# Editing an antibody against a clostridial sigma subunit

The target is an RNA polymerase sigma subunit from Clostridium, or possibly one domain of it: MRVSNEYKKIEAMLFNYKQTEVEIKNIELDIEEIKNEYRGVGTIYYGDKTSSTNKITSSVENEIEYKENKIYNLEILKRKKEIELQRIDNVLSILTEDEYRLIELRYFKKLQYKQIADRLCMNDIYIIDKKKKILNKLIPLMNLC

The starting binder is an antibody Fv: VH: QVQLQESGPGLVKPSETLSLTCTVSGFSRRIIFQHWVRQAPGKGLEWLGVIDNQGKTTYNTPFTSRLTISVDTSKNQFSLKLSSVTAADTAVYYCARQRRRALAHWGQGTLVTVSS VL: EIVLTQSPDFQSVTPKEKVTITCRASQSIDDDLHWYQQKPDQSPKLLIKHASESVSGIPSRFSGSGSGTDFTLTINSLEAEDAATYYCQQSYTSPWTFGQGTKLEIK

Modelled complex:
Amino acid sequence: MRVSNEYKKIEAMLFNYKQTEVEIKNIELDIEEIKNEYRGVGTIYYGDKTSSTNKITSSVENEIEYKENKIYNLEILKRKKEIELQRIDNVLSILTEDEYRLIELRYFKKLQYKQIADRLCMNDIYIIDKKKKILNKLIPLMNLC
Amino acid sequence: QVQLQESGPGLVKPSETLSLTCTVSGFSRRIIFQHWVRQAPGKGLEWLGVIDNQGKTTYNTPFTSRLTISVDTSKNQFSLKLSSVTAADTAVYYCARQRRRALAHWGQGTLVTVSS
Amino acid sequence: EIVLTQSPDFQSVTPKEKVTITCRASQSIDDDLHWYQQKPDQSPKLLIKHASESVSGIPSRFSGSGSGTDFTLTINSLEAEDAATYYCQQSYTSPWTFGQGTKLEIK
């Protein structure tokens, strides 16, 4: 059976689900690192100590604003990735438990069809056909999201 | 984001039916696999069952004759009914939503006491 | 039915130390094992999924390992707020089951 570009795209999205979860966690760690820098050494003044206090204060305020903007942009990126996962979850919500289990084994656990067939006590050809039917059912919903 | 809220009577008489509702709200509130879990005072967690988006249920073995889980998609609500209750059914009851087959979202829980 | 047996049932722990909690399944469950934290009068919170996968919003001091029948939750540097009861749970087959729980207290 010939597969469409939309079919290949949804397969890629499902395979990448776990990677997107890791990316979100890494963004969280990046944000935490920046925040700890503020609490530790990030408040050290670099200005000329013989200058007015306004000069030193302005330099510290600029550094804090820069880091706060960096955190803000990371939060936006994190939110975009969270929304992407949520759209996939919404699309998968139309599946029965048996259908969802097949998608999980294939795309989230990345098992080969023979391994899935053995786990579910089913024929490999049936698994392949069932998976194709599932993805074709999901494609229109992905485009609506 | 997803918010779950249990509601129902806190007191149920022995031999009657315990009836609870879980309301799902928030950004992604579509029906998806919803679970019920309970915890007797001072005890561990006990899985009761799950309902899928087709209304198909799977129940934990001791509850297959007494437990009914149902869904009202028009109200984004899931219901639990446990018939013929005894004092052993006194517990905090949680609804939970799975994500990749882990229970990622939990309601606050509601205590149901079975007492004469 | 798959029985999950946790060890220890109870542990009193000094802050900053490493804590290890184990969960043993009565049969192989691959990596379909999840860890939850429950603080007093609160709902359970997912900490680790699929044996070792991190969860968004969970501190990095929590980690999980194992596959098959033997699983471990590790808290690398215990903090006072980690005083709670910890549960493992399998999603390998129905019915889903929880371990009996491990209560951690701070000395």
């Amino acid at each position: 059976m010939r597969v469409s570009n939309e079919y290949k795209k949804i397969e890629a999205m499902l395979f990448n689900y776990k990677q997107t979860e890791v990316e979100i966690k890494n963004i969280e760690l990046d944000i935490e690192e920046i925040k700890n820098e503020y609490r530790g050494v990030g408040t050290i003044y670099y200005g000329d100590k013989t200058s007015s206090t306004n000069k030193i204060t302005s330099s510290v305020e600029n550094e804090i604003e820069y880091k706060e903007n960096k955190i803000y942009n990371l939060e936006i990126l994190k939110r975009k990735k969270e929304i992407e996962l949520q759209r996939i979850d919404n699309v998968l919500s139309i599946l029965t438990e048996d259908e969802y289990r097949l998608i999980e084994l294939r795309y989230f656990k990345k098992l080969q069809y023979k391994q899935i067939a053995d786990r579910l006590c089913m024929n490999d050809i049936y698994i392949i056909d069932k998976k194709k039917k599932i993805l074709n059912k999901l494609i229109p919903l992905m485009n609506l999201c | 984001q997803v918010q779950l809220q249990e509601s129902g009577p806190g007191l149920v008489k022995p031999s009657e039916t315990l009836s609870l509702t879980c309301t799902v709200s928030g950004f992604s509130r579509r029906i998806i696999f919803q679970h019920w879990v309970r915890q007797a005072p001072g005890k561990g967690l006990e899985w009761l069952g799950v309902i899928d988006n087709q209304g198909k249920t799977t129940y934990n073995t001791p509850f297959t004759s007494r437990l009914t889980i149902s869904v009202d998609t028009s109200k984004n609500q899931f219901s639990l009914k446990l018939s013929s209750v005894t004092a052993a059914d006194t517990a905090v009851y949680y609804c939970a939503r799975q994500r990749r087959r882990a229970l990622a979202h939990w309601g606050q829980g509601t205590l149901v006491t079975v007492s004469s | 039915e798959i029985v999950l047996t946790q060890s220890p049932d109870f542990q009193s722990v000094t802050p900053k130390e490493k804590v290890t909690i184990t969960c043993r399944a009565s049969q192989s469950i691959d990596d379909d094992l999840h860890w939850y934290q429950q603080k007093p009068d609160q709902s359970p919170k997912l900490l680790i999924k699929h044996a070792s996968e991190s969860v968004s919003g969970i501190p990095s001091r929590f980690s999980g390992s194992g596959s098959g029948t033997d699983f471990t939750l590790t808290i690398n540097s215990l903090e006072a707020e980690d005083a709670a009861t910890y549960y493992c749970q399998q999603s390998y087959t129905s019915p889903w089951t929880f371990g009996q729980g491990t209560k951690l207290e701070i000395k």

Binder residues carry H: or L: for the heavy or light chain, and unprefixed residues belong to the target. Numbering is sequential along each chain. Structures and binding outcomes alike are computer predictions, not measurements.

The site is mostly helical and rich in charge. The heavy chain covers a stretch from Gln86 to Phe108, including a short loop at Leu95 and Thr96, and reaches Tyr17 and Glu21. The light chain meets the basic Arg101, Lys109 and Arg119, along with a helical face from Lys18 to Glu28. The starting design is the current lead until a candidate improves on it.

## Isoleucine in place of H:Phe33

Predicted engagement of the target wanes with this edit. The phenylalanine, in CDR-H1, rests against Thr96, Glu97 and Tyr100, while the candidate cannot be placed reliably. A branched side chain may be a poor substitute for a flat ring here. Phenylalanine stays.

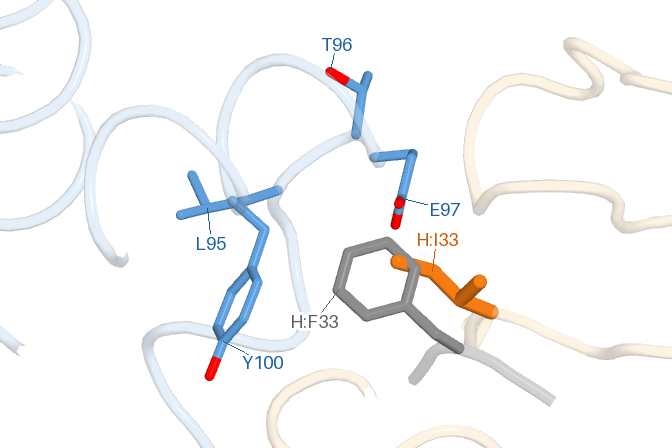
Isoleucine (orange) in place of H:Phe33 (gray), with target residues Leu95, Thr96, Glu97 and Tyr100 in blue. In every panel, a dashed line is a polar contact in that particular model; a bond that most other predictions lack is treated as absent in the text.

## Glutamate in place of H:Asp52

The prediction places this candidate above the current lead. Aspartate in CDR-H2 only grazes Thr96 and Glu97, whereas glutamate hydrogen-bonds to the Glu97 backbone. The extra methylene probably supplies useful reach, despite bringing two negative charges close. H:Ser28 loses its packing with Gln86, and H:Phe33 with Tyr100. The edit is carried forward.

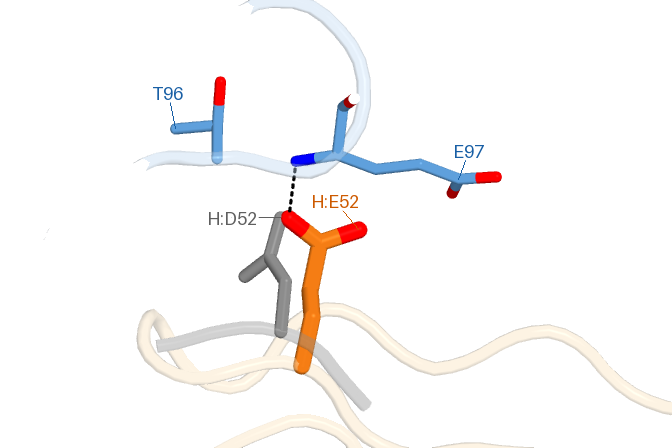
Glutamate in place of H:Asp52, beside Thr96 and Glu97.

## Valine in place of L:Ser56

With valine in this CDR-L2 position, affinity is expected to be about the same. Serine's hydrogen bond to Glu28 gives way to packing against Ile24 and Lys25, plausibly an even trade of polar for nonpolar contact. Serine stays.

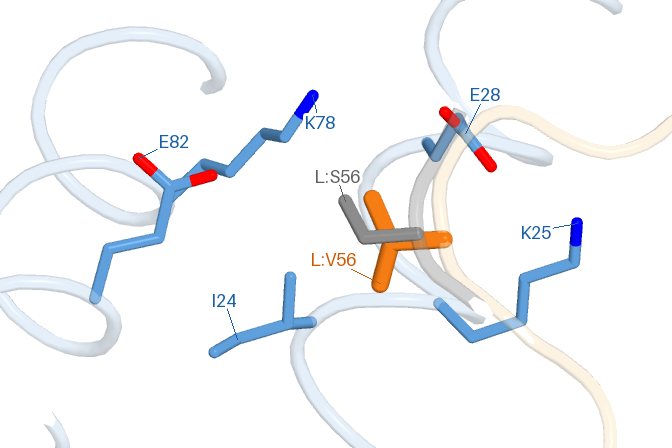
Valine in place of L:Ser56, with Ile24, Lys25 and Glu28.

## Histidine in place of H:Phe33

Neither this candidate nor the current lead is predicted to be the clearly better binder. Phenylalanine lies against Glu97, and histidine hydrogen-bonds to it instead. Keeping a flat ring may be what makes the swap tolerable. It is not adopted.

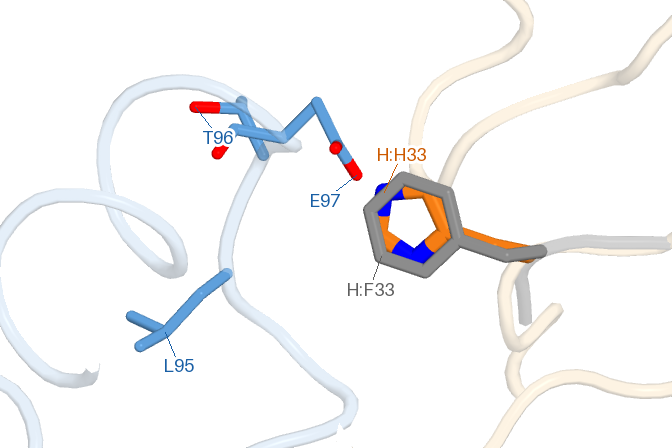
Histidine in place of H:Phe33, near Leu95, Thr96 and Glu97.

## Tyrosine in place of H:Glu52

Modelled engagement persists essentially unchanged. Tyrosine leans on Glu97, giving up the backbone hydrogen bond but removing the like-charge pairing. H:Phe33 shifts from Glu97 to Tyr100, and H:Arg101 loses its salt bridge to Glu97. Glutamate and tyrosine both outreach aspartate, so length may matter more than charge here. Glutamate stays.

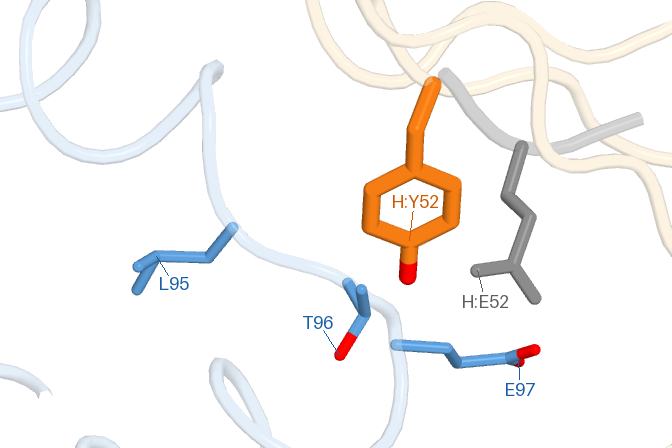
Tyrosine in place of H:Glu52, near Leu95, Thr96 and Glu97.

## Tyrosine in place of L:His50 and asparagine in place of L:Tyr92

This pair falls far below the current lead in predicted binding. In the lead, L:His50 of CDR-L2 hydrogen-bonds to Lys109, and L:Tyr92 of CDR-L3 lies against Arg119. The candidate has no dependable bound arrangement. Crowding near Lys109 or losing the ring beside Arg119 could be responsible, but the edits cannot be separated. Both are dropped.

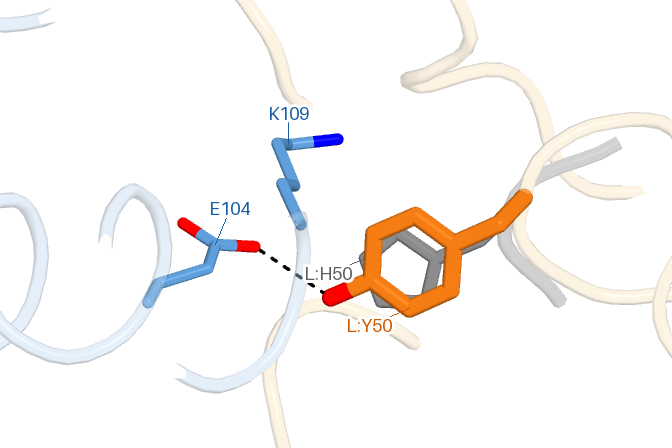
Tyrosine in place of L:His50, with Glu104 and Lys109.

## Isoleucine in place of H:Phe33 and aspartate in place of L:Ser56

Once both edits are in, predicted affinity is far lower. The old residues touch Glu97 and hydrogen-bond to Glu28, respectively, and the new ones cannot be positioned with confidence. Isoleucine is unfavorable alone in the starting design, and aspartate might add repulsion from Glu28, though its share is unknown. Neither is kept.

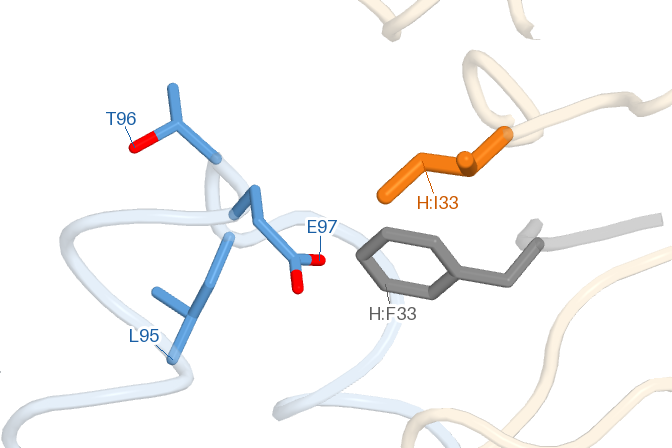
Isoleucine in place of H:Phe33, with Leu95, Thr96 and Glu97.

## Isoleucine in place of both H:Phe33 and H:Asn53

Of the two designs, the current lead is the better predicted binder. H:Ile33 merely brushes Leu95, Thr96 and Glu97. In CDR-H2, H:Ile53 still contacts Ile94, but its hydrocarbon side chain cannot make asparagine's hydrogen bond to that residue's backbone. Either loss could contribute, and both edits are discarded.

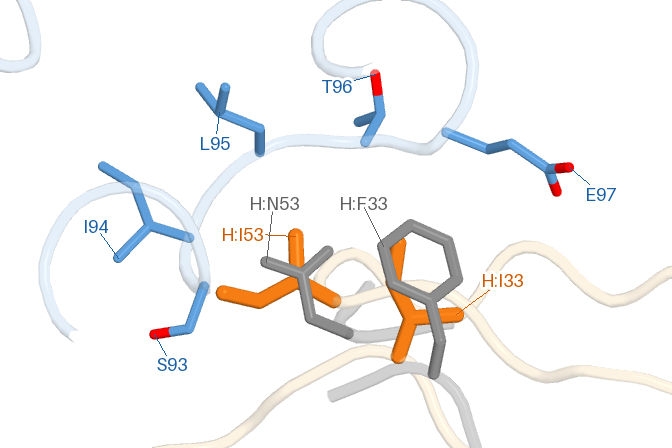
Isoleucines in place of H:Phe33 and H:Asn53, along Ser93 to Glu97.

## Leucine in place of H:Arg100 and threonine in place of L:Ser56

Computed engagement wanes sharply, leaving no trustworthy placement. In the current lead, H:Arg100 of CDR-H3 contacts Tyr17 and Phe108 and forms a salt bridge with Glu21, which leucine cannot do. Threonine retains a hydroxyl like the one serine offers Glu28. The arginine is thus the likelier loss, although no candidate isolates it. Neither edit survives.

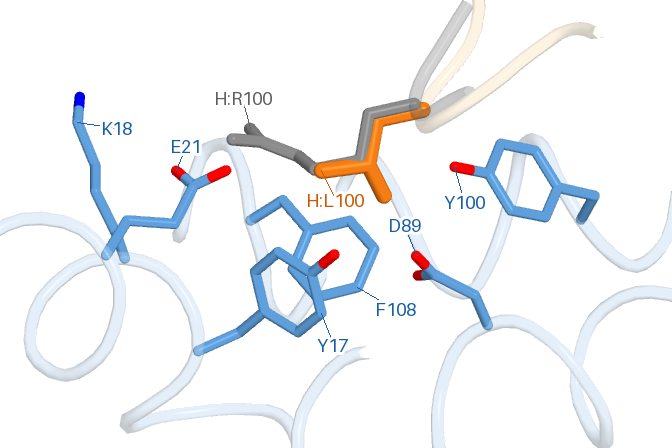
Leucine in place of H:Arg100, with Tyr17, Glu21 and Phe108.

## Asparagine in place of L:Asp32

The prediction puts this candidate far below the current lead. The CDR-L1 aspartate forms salt bridges with both Arg101 and Lys109, despite the nearby Glu104. With asparagine, no reliable complex emerges. Because the two side chains are nearly the same size, the negative charge is probably what counts. Aspartate stays.

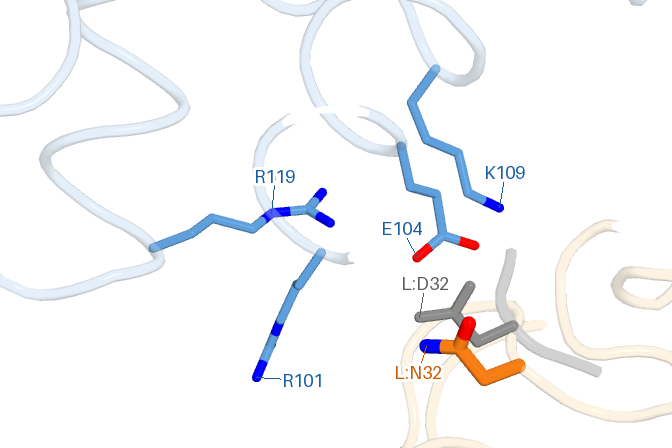
Asparagine in place of L:Asp32, among Arg101, Glu104, Lys109 and Arg119.

## Glycine in place of H:Ile32

With glycine in this CDR-H1 position, affinity is expected to be higher. Isoleucine's contact with Ser93 nearly vanishes, but H:Phe33 regains Tyr100 and H:Glu52 settles against Thr96. Less bulk, or a freer backbone, may let these neighbors fit more closely. This candidate becomes the current lead.

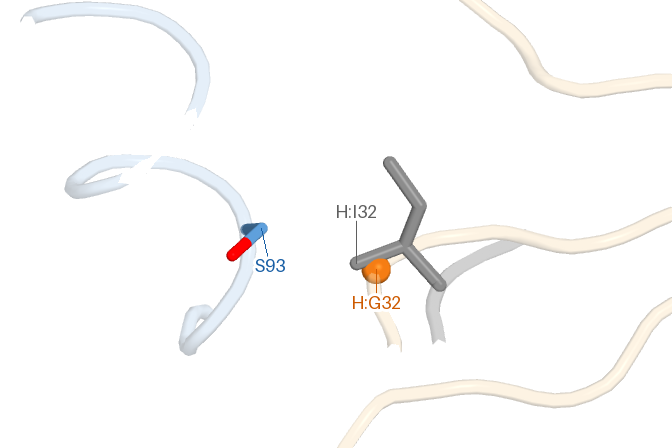
Glycine in place of H:Ile32, beside Ser93.

## Histidine in place of H:Arg99

Neither design has a clear edge in predicted binding. The CDR-H3 arginine hydrogen-bonds to Tyr17, lies along Leu85 and Asp89, and forms a salt bridge with Asp89. Histidine hydrogen-bonds to both Tyr17 and Asp89. H:Arg100 gains packing with Lys18 and Glu21, perhaps offsetting CDR-H1's lost contacts with Gln86, Asn90 and Tyr100. Arginine stays.

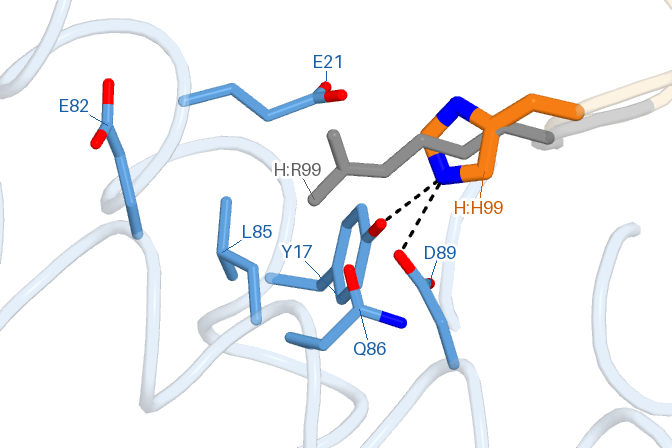
Histidine in place of H:Arg99, with Tyr17, Leu85 and Asp89.

## Histidine in place of H:Phe33, next to H:Gly32

Predicted engagement holds about steady. Packing against Thr96, Glu97 and Tyr100 is exchanged for hydrogen bonds to Glu97 and the Leu95 backbone. New contacts also join H:Gln54 to Thr96, H:Gln98 to Glu97 and L:Asp30 to Arg119, yet bring no clear gain. Either ring seems to serve, and phenylalanine remains.

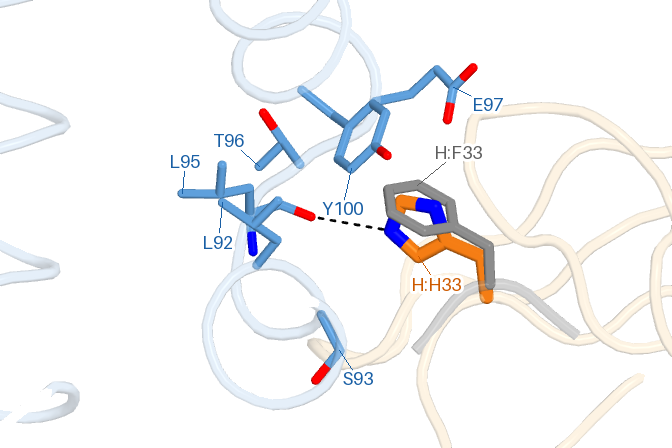
Histidine in place of H:Phe33, with Leu95, Thr96, Glu97 and Tyr100.

## Leucine in place of H:Ile31 and phenylalanine in place of H:Arg101

This pair ranks above the current lead in predicted binding. Neither residue at H:31, in CDR-H1, contacts the target steadily. In CDR-H3, phenylalanine keeps arginine's packing against Tyr100, Arg101 and Glu104. It forfeits salt bridges to Glu97 and Glu104 but removes a positive charge from beside the target's Arg101.

Around it, H:Arg100 picks up a salt bridge to Glu104, the L:Ser91 backbone hydrogen-bonds to Arg101, and L:Asp32 no longer sits close to Glu104. L:His50 now packs against Lys109 instead of hydrogen-bonding to it. Relief of repulsion is a plausible explanation, though an indirect effect of leucine cannot be excluded. Both edits are carried forward.

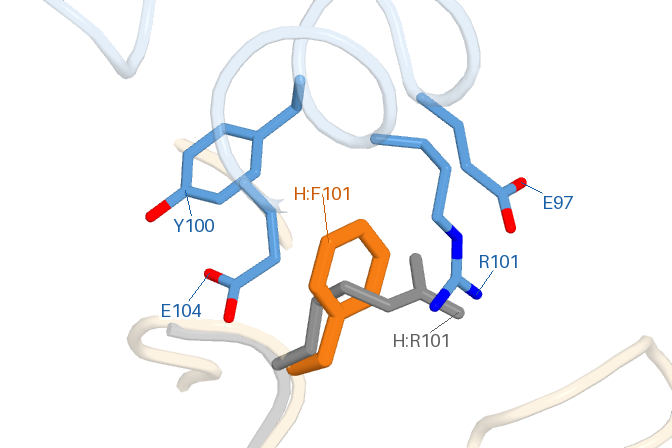
Phenylalanine in place of H:Arg101, with the target's Glu97, Tyr100, Arg101 and Glu104.

## Isoleucine in place of H:Phe33, next to H:Leu31 and H:Gly32

Once isoleucine enters this background, predicted affinity is far lower. The ring's packing against Thr96, Glu97 and Tyr100 dwindles to glancing contact with Leu95 and Tyr100. Since polar histidine is tolerated in earlier candidates, shape appears to matter more than hydrophobicity. Phenylalanine stays.

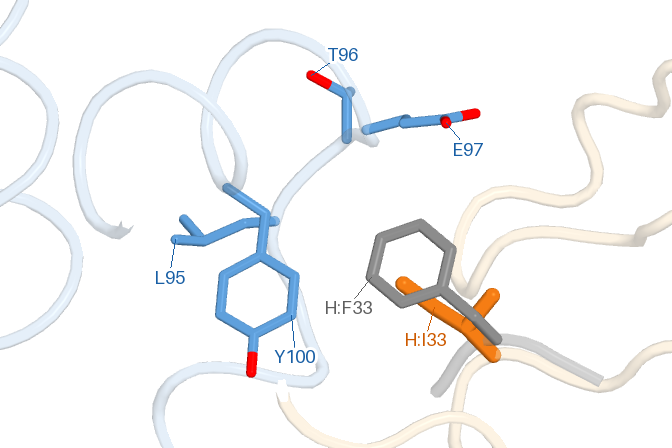
Isoleucine in place of H:Phe33, facing Leu95, Thr96, Glu97 and Tyr100.

## Proline in place of H:Asn53 and leucine in place of L:Val55

Between this candidate and the current lead, the lead is predicted to bind better. Proline keeps asparagine's contacts with Ser93 and Ile94. In CDR-L2, the leucine backbone hydrogen-bonds to Lys25, which valine hardly reaches. H:Gln54 gains a hydrogen bond to the Ile94 backbone, while H:Phe27 loses its packing with Gln86 and H:Glu52 with Thr96. These mixed changes do not clearly explain the decline. Both edits are dropped.

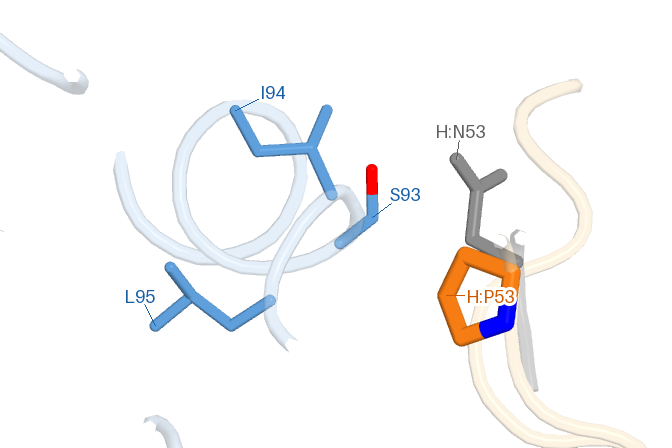
Proline in place of H:Asn53, beside Ser93, Ile94 and Leu95.

## Lysine in place of L:Ser94

Modelled engagement stays much as it is. The CDR-L3 serine scarcely meets Glu97, whereas lysine lies against it and forms a salt bridge. H:Phe101 also gains contact with Glu97, and H:Glu52 loses Thr96. The new charge pair may only repay the cost of shedding water. Serine stays.

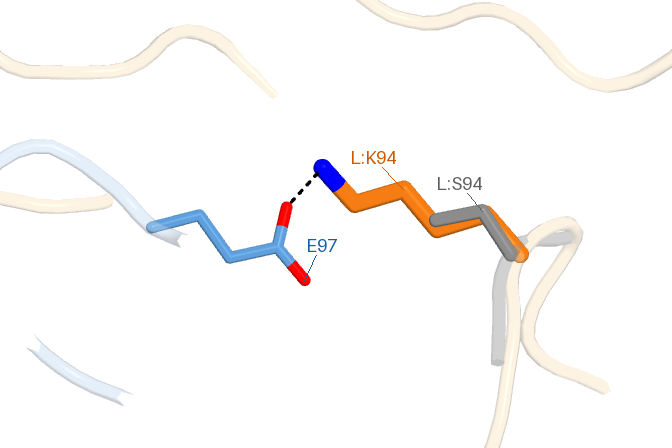
Lysine in place of L:Ser94, beside Glu97.

## The resulting design

The best design overall has this sequence: VH: QVQLQESGPGLVKPSETLSLTCTVSGFSRRLGFQHWVRQAPGKGLEWLGVIENQGKTTYNTPFTSRLTISVDTSKNQFSLKLSSVTAADTAVYYCARQRRFALAHWGQGTLVTVSS VL: EIVLTQSPDFQSVTPKEKVTITCRASQSIDDDLHWYQQKPDQSPKLLIKHASESVSGIPSRFSGSGSGTDFTLTINSLEAEDAATYYCQQSYTSPWTFGQGTKLEIK

It carries H:Leu31, H:Gly32, H:Glu52 and H:Phe101, with the light chain unchanged. It is predicted to bind far better than the starting design, and its interface is modelled with confidence.

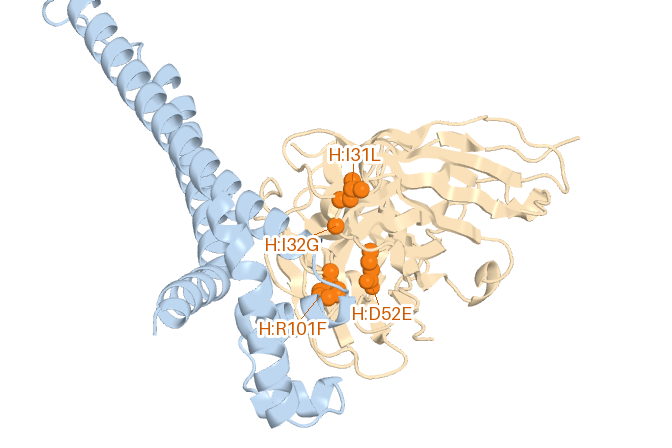
The final complex, with the target pale blue, the binder pale orange and side chains that differ from the start as orange spheres.

## What this target wants from a binder

Around Thr96, Glu97 and Tyr100, the predictions favor a flat ring at H:33, either phenylalanine or histidine, and glycine over isoleucine at H:32. At H:52 they favor more reach than aspartate offers, which glutamate or tyrosine supplies. Beside the target's Arg101, they prefer phenylalanine to arginine at H:101, at least together with H:Leu31.

The clearest charge preference is for an acid at L:32, facing Arg101 and Lys109. H:Arg100, which bridges Glu21 and Glu104, also looks worth preserving, as do L:His50, L:Tyr92 and H:Asn53, although that evidence comes only from paired edits. There is more latitude at H:99, L:56 and L:94, where histidine, valine and lysine, respectively, leave predicted binding about level.

The edits most clearly to avoid are isoleucine at H:33 and neutralizing L:Asp32. An added hydrogen bond or salt bridge does not by itself promise better predicted binding, so each edit needs to be read together with what its neighbors gain and lose.